Interviewer: The target is a 2OG-Fe(II) oxygenase from a Vulcanimicrobiota bacterium: MLSPSACARIVDAVCRSTRWRDAPLYAAPGAEAVVNPAVRNASLLHERDLPDEAARACTVIRDRAAAHGDARARSLAAGEIQLVRYVPGGFFYTHVDAIDAPSEWRKRSFVLYLNDDFDGGETTFTTAGVTVAPRTGYALSFPPFVPHRAEPVKEGEKYVFTFWLGPRAEAASH

The starting design is a 70-residue minibinder: MLSEEEEKHLKELEKKLNINYKDYILIFLIGYKDNKTTYHIYLAKDGKVYRLTPIVNENTGEFTSKLEEI

The predicted pose of the binder on its target:
Amino acid sequence: MLSPSACARIVDAVCRSTRWRDAPLYAAPGAEAVVNPAVRNASLLHERDLPDEAARACTVIRDRAAAHGDARARSLAAGEIQLVRYVPGGFFYTHVDAIDAPSEWRKRSFVLYLNDDFDGGETTFTTAGVTVAPRTGYALSFPPFVPHRAEPVKEGEKYVFTFWLGPRAEAASH
Amino acid sequence: MLSEEEEKHLKELEKKLNINYKDYILIFLIGYKDNKTTYHIYLAKDGKVYRLTPIVNENTGEFTSKLEEI
Repeated sequence: MLSPSACARIVDAVCRSTRWRDAPLYAAPGAEAVVNPAVRNASLLHERDLPDEAARACTVIRDRAAAHGDARARSLAAGEIQLVRYVPGGFFYTHVDAIDAPSEWRKRSFVLYLNDDFDGGETTFTTAGVTVAPRTGYALSFPPFVPHRAEPVKEGEKYVFTFWLGPRAEAASH
Repeated sequence: MLSEEEEKHLKELEKKLNINYKDYILIFLIGYKDNKTTYHIYLAKDGKVYRLTPIVNENTGEFTSKLEEI
């Protein structure tokens, strides 16, 4: 999805940002998002707070992700792209990104690894029985209703982009 | 939804294994290598996991797939 050199430049541009926020749990529209470190222990940069190098990368990965999901019609588009950081002890407990229902805007989940020079931090799909080791510049693409977790980071720092595809007509509000 | 290339790979896998890929959970690992996207496709059902790795011969343009049960 991105070259290793582009990923390294993005990490260098964001690692000392003053705009990192505690990552919240997913909330239904109209509900207040909650931070709970016992369930998710991570930091987040909103897309609007990204420096130019990372913001330009969002344009590239948005286009490539839409082409992967539906190359001909491009009926799906990305909502907000989030940059997530896990420090040692950081994790995300087993969850789903959406239920399997026609009313869910989220139709596809993406996790793009920006680095792999850390210990732990695998992505485990608990019901499917798949564990994926981080690979710089590679993205996971999966159904949002499939249970998964981010394994604890043991050493170093893990950086990922996270985002979802849904119907293009509604993408700007997500 | 699948790209045309992804569907072609999965249809070939269906023939090899006598399965229907629509019965499986599909997890994609999408890479970047030599100006081409490299894919791994995980197919999971009932405790079985297959990993499909598309391979393109850059000299001939021939298209093959490596299949692993994991």

How does it sit?

Designer: The binder's first strand pairs with the target, Phe28 and Ile30 making backbone hydrogen bonds to target Ser141 and Ala139. Binder Ile27 and Leu29 cover hydrophobic target residues, including Phe125, Val132 and Leu140, while the first helix reaches target His68 and Arg72. All structures and binding changes here are computed predictions, not laboratory measurements.

Interviewer: What comes of editing binder glutamate 5 to arginine and histidine 9 to phenylalanine?

Designer: Predicted affinity is higher, so both stay. Neither helix position steadily touches the target, before or after, so direct contacts don't explain it. Elsewhere, binder His40 gains a hydrogen bond to target Arg135.

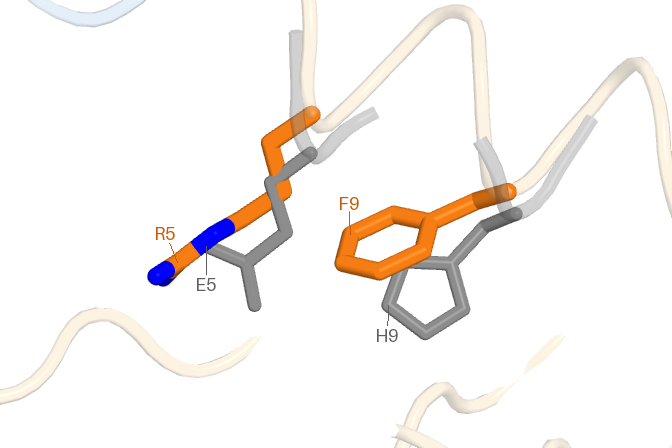
Glutamate 5 to arginine and histidine 9 to phenylalanine, with old side chains gray and new ones orange; target residues, otherwise blue, are too distant to draw. Only one of the repeated predictions is pictured each time, with dashes for its possible hydrogen bonds; the text follows the consensus of the predictions, so the two can differ.

Interviewer: And leucine 29 to isoleucine with isoleucine 30 to glutamate?

Designer: That is predicted to bind far more weakly than the best design so far, and is dropped. Strand position 29 loses target Tyr138, and position 30 loses target His68 but keeps its backbone bond. Either the altered branching or the new charge could be responsible.

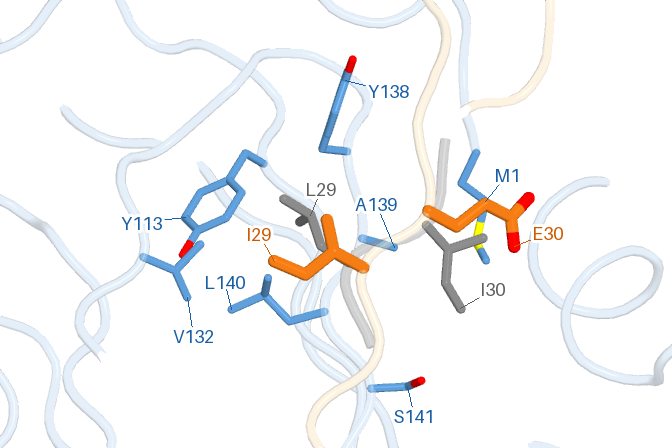
Leucine 29 to isoleucine and isoleucine 30 to glutamate, near target Val132, Tyr138 and Ala139.

Interviewer: What about leucine 26 to proline?

Designer: It is predicted to bind more tightly and carries forward. Leucine only grazed the target from this loop, whereas proline rests against target Pro143. Its ring may also stiffen the approach to the first strand.

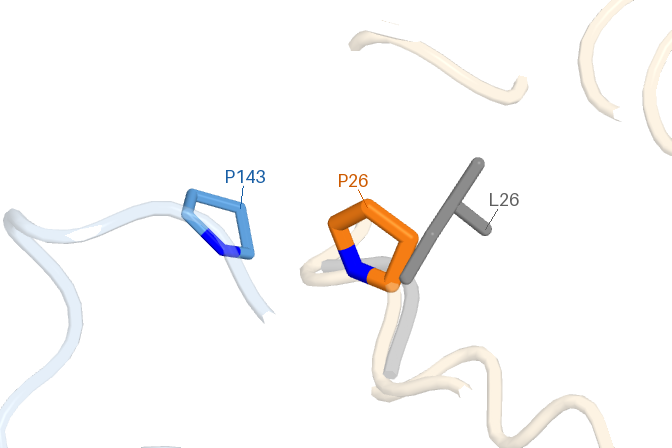
Leucine 26 to proline, beside target Pro143.

Interviewer: Tyrosine 42 to phenylalanine, with asparagine 57 to aspartate?

Designer: Predicted affinity is about the same, so neither is adopted. Either ring on the second strand meets target Val130, suggesting the hydroxyl is dispensable. Binder position 57 has no steady partner either way.

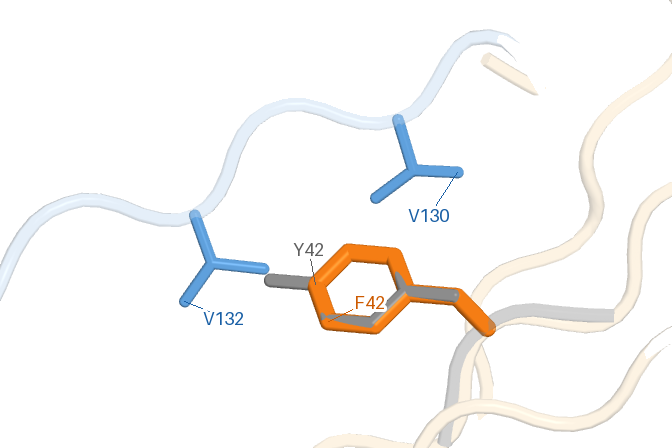
Tyrosine 42 to phenylalanine, with target Val130 and Val132.

Interviewer: How does glutamate 6 to phenylalanine fare?

Designer: Predicted affinity is much lower, and glutamate stays. It forms a salt bridge from the helix to target Arg108. Phenylalanine cannot pair with that charge and finds no lasting contact, which may contribute to the loss.

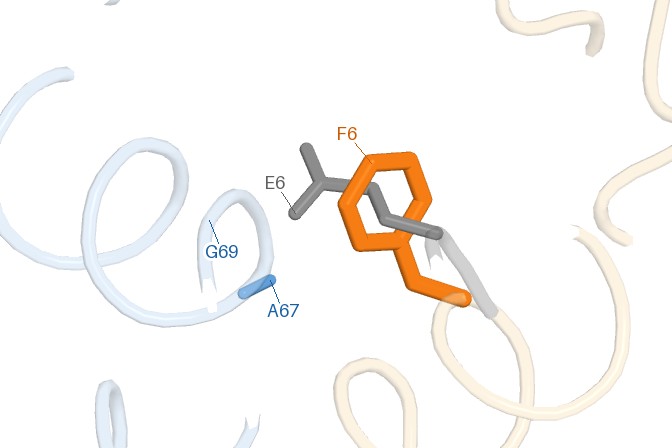
Glutamate 6 to phenylalanine near target Ala67 and Gly69, with the old binder overlaid on the new pose.

Interviewer: Suppose a step combines tyrosine 42 to phenylalanine, proline 54 to valine and serine 65 to threonine?

Designer: Predicted affinity is higher, making this the best design so far. Binder Phe42 now reaches target Val132 as well as Val130. Positions 54 and 65 stay off the interface, but valine and threonine generally suit strands and may steady the binder's sheet. No single edit can take the credit.

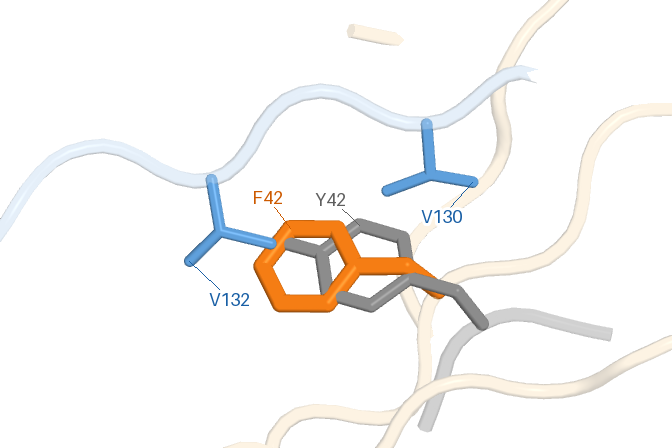
Tyrosine 42 to phenylalanine, alongside target Val130 and Val132.

Interviewer: What does phenylalanine 28 to leucine do?

Designer: It leaves predicted affinity essentially unchanged, and is not kept. Leucine gives up packing against target Ser141 but preserves their backbone hydrogen bond, so strand pairing seems to matter more than the ring.

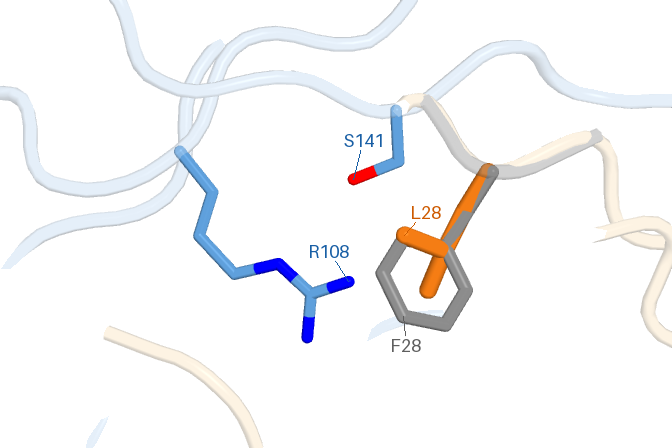
Phenylalanine 28 to leucine, near target Arg108 and Ser141.

Interviewer: And glutamate 4 to asparagine, glutamate 6 to tryptophan and alanine 44 to histidine?

Designer: The variant is predicted to bind much more weakly, so it is discarded. Binder position 4 loses its backbone hydrogen bond with target Asp70, position 6 its faint contact with target Arg108, and position 44 its fit against target Gly129. Lost helix charges or added bulk could each contribute.

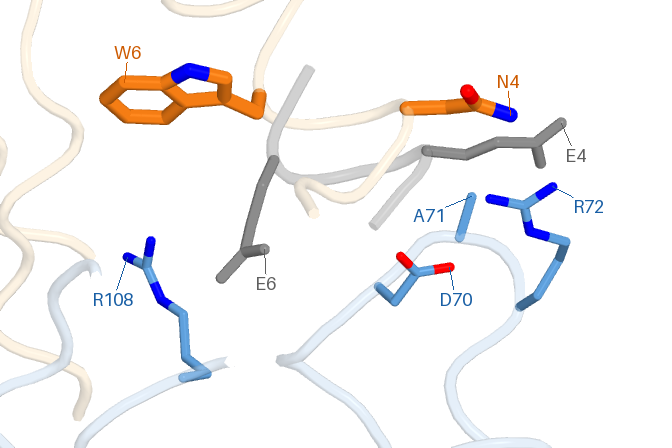
Glutamate 6 to tryptophan and glutamate 4 to asparagine, with target Asp70, Ala71 and Arg108.

Interviewer: Leucine 29 to isoleucine, plus glycine 31 to valine?

Designer: Predicted affinity is far lower; neither stays. Binder Leu29 nestles among target Tyr113, Val132, Tyr138, Ala139 and Leu140. The variant cannot be placed reliably, so a disturbed fit there is only a guess.

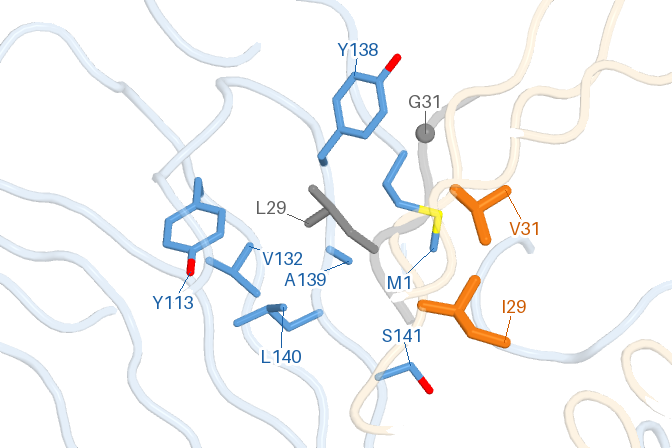
Leucine 29 to isoleucine and glycine 31 to valine, overlaid on the earlier pose near target Tyr113, Val132 and Tyr138.

Interviewer: How about isoleucine 27 to threonine and glycine 31 to lysine?

Designer: This pair is predicted to bind far more weakly and is set aside. Threonine keeps target Phe125 but loses Ala128, while lysine leans on target Tyr138, which glycine only brushed. Added polarity on this hydrophobic surface is a plausible cost, though the edits aren't separated.

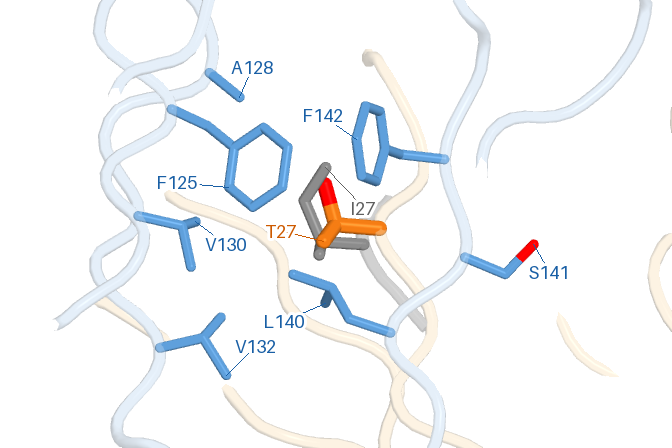
Isoleucine 27 to threonine, among target Phe125, Ala128 and Phe142.

Interviewer: Tyrosine 21 to tryptophan and asparagine 57 to aspartate?

Designer: Predicted affinity hardly moves, and neither is retained. These binder positions, in a loop and the third strand, have no steady target contact before or after.

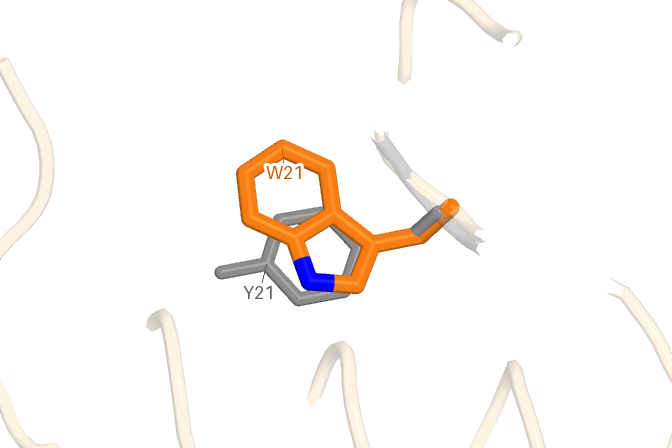
Tyrosine 21 to tryptophan, with no target residue near enough to draw.

Interviewer: What follows from glutamate 4 to aspartate and tyrosine 32 to arginine?

Designer: Predicted affinity is similar, so the design stands. Binder Asp4 keeps target Asp70 and adds a salt bridge to target Arg72. Binder Arg32 lies against target Arg64 as tyrosine did, but brings positive charges together. The effects may cancel.

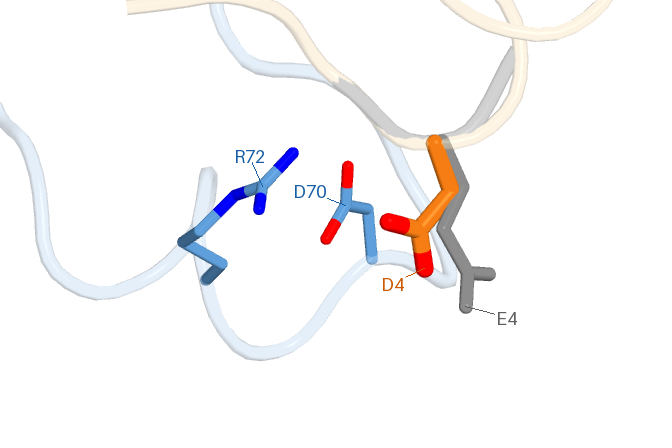
Glutamate 4 to aspartate, beside target Asp70 and Arg72.

Interviewer: And leucine 29 to tyrosine?

Designer: It is predicted to bind more weakly, so leucine remains. Tyrosine keeps leucine's partners and adds hydrogen bonds to the backbone of target Ala133 and Arg135. However, binder Ile25 and Ile27 both lose target Ala128, suggesting the larger ring shifts neighboring packing.

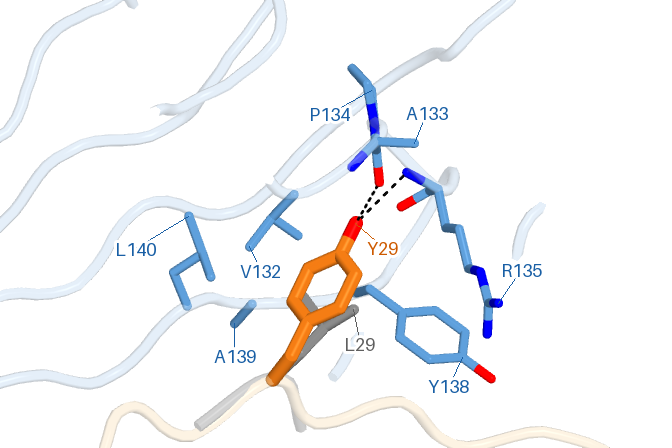
Leucine 29 to tyrosine, with target Ala133, Arg135 and Tyr138.

Interviewer: Leucine 2 to lysine, phenylalanine 28 to leucine and tyrosine 32 to asparagine?

Designer: Predicted affinity is lower, and none carries forward. Binder position 2 loses a glancing contact with target Arg108, and position 32 trades packing against target Arg64 for a hydrogen bond to target Met1's backbone. Binder Leu28 keeps its strand pairing and was neutral alone, which points toward the other edits or the combination.

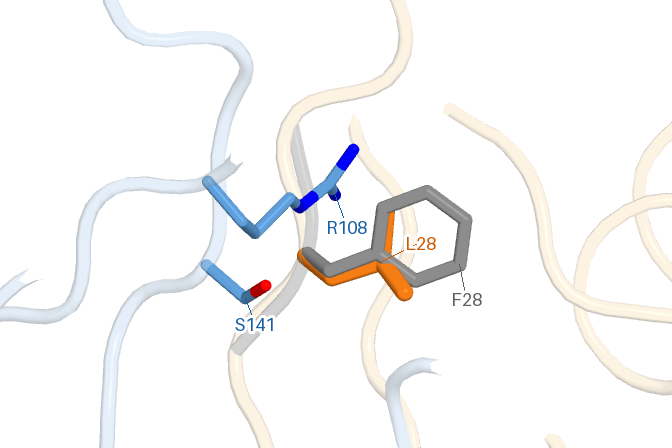
Phenylalanine 28 to leucine, beside target Arg108 and Ser141.

Interviewer: What of phenylalanine 28 to methionine, leucine 29 to valine and tyrosine 32 to serine?

Designer: Much lower predicted affinity rules this step out. Methionine preserves the backbone bond, but valine retains only target Val132 and Tyr138, and serine loses target Arg64. Valine is probably too short for leucine's site, although its share of the loss isn't isolated.

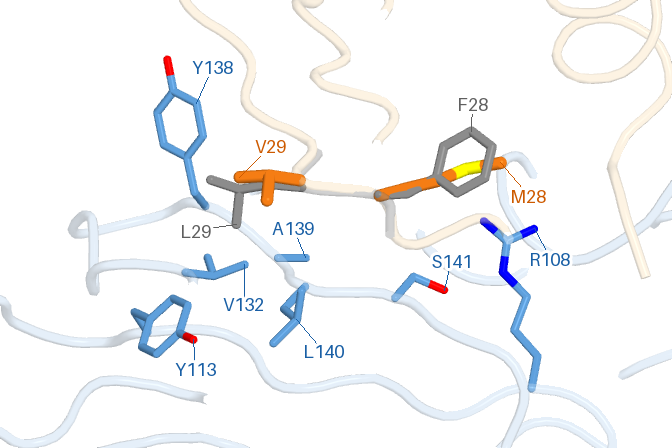
Leucine 29 to valine and phenylalanine 28 to methionine, near target Tyr113, Leu140 and Ser141.

Interviewer: And serine 3 to arginine, glutamate 4 to asparagine and glycine 31 to methionine?

Designer: That is predicted to bind more weakly and is not kept. Where serine and glycine made little contact, arginine hydrogen-bonds to target Ala67 and His68, and methionine covers target Gly137 and Tyr138. But binder Asn4 loses target Asp70, and binder Leu29 loses target Ala139, perhaps outweighing those gains.

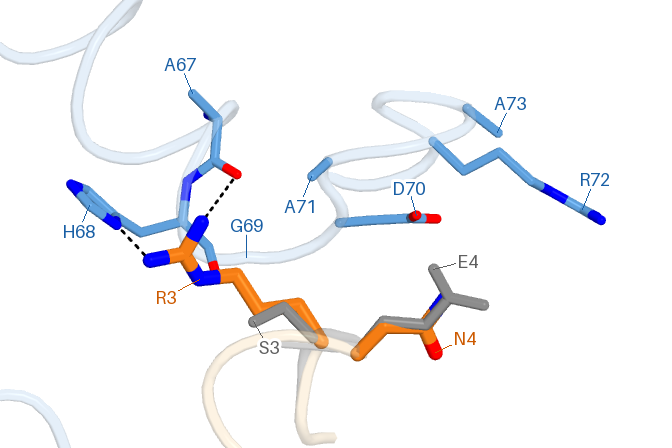
Serine 3 to arginine and glutamate 4 to asparagine, near target Ala67, His68 and Asp70.

Interviewer: Which design is best overall?

Designer: The one combining glutamate 5 to arginine, histidine 9 to phenylalanine, leucine 26 to proline, tyrosine 42 to phenylalanine, proline 54 to valine and serine 65 to threonine. It is predicted to bind far more tightly than the start, with a confidently modelled interface.

Its sequence is: MLSEREEKFLKELEKKLNINYKDYIPIFLIGYKDNKTTYHIFLAKDGKVYRLTVIVNENTGEFTTKLEEI

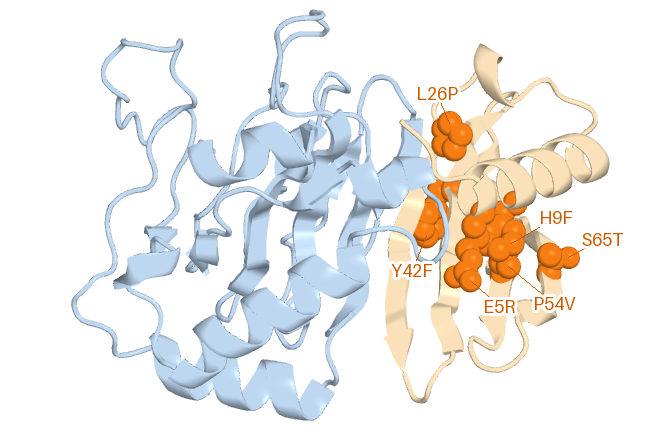
The final complex, with the target pale blue, the binder pale orange and side chains changed from the start as orange spheres.

Interviewer: So what does this target want from a binder?

Designer: The predictions favor a strand whose positions 28 and 30 pair with the backbone of target Ser141 and Ala139, surrounded by hydrophobic side chains. On the binder, that means leucine at 29, isoleucines at 25 and 27, and an aromatic ring at 42, with proline in the loop at 26. Position 28 accepts phenylalanine or leucine. In the helix, they favor glutamate at 6 and an acidic residue at 4.

They disfavor tyrosine at 29 and phenylalanine at 6. Less certainly, because the edits came in groups, they argue against isoleucine or valine at 29, polar residues at 27 or 30, replacing Gly31, and small polar residues at 32. Extra hydrogen bonds seem a poor trade when they disturb the strand's hydrophobic packing.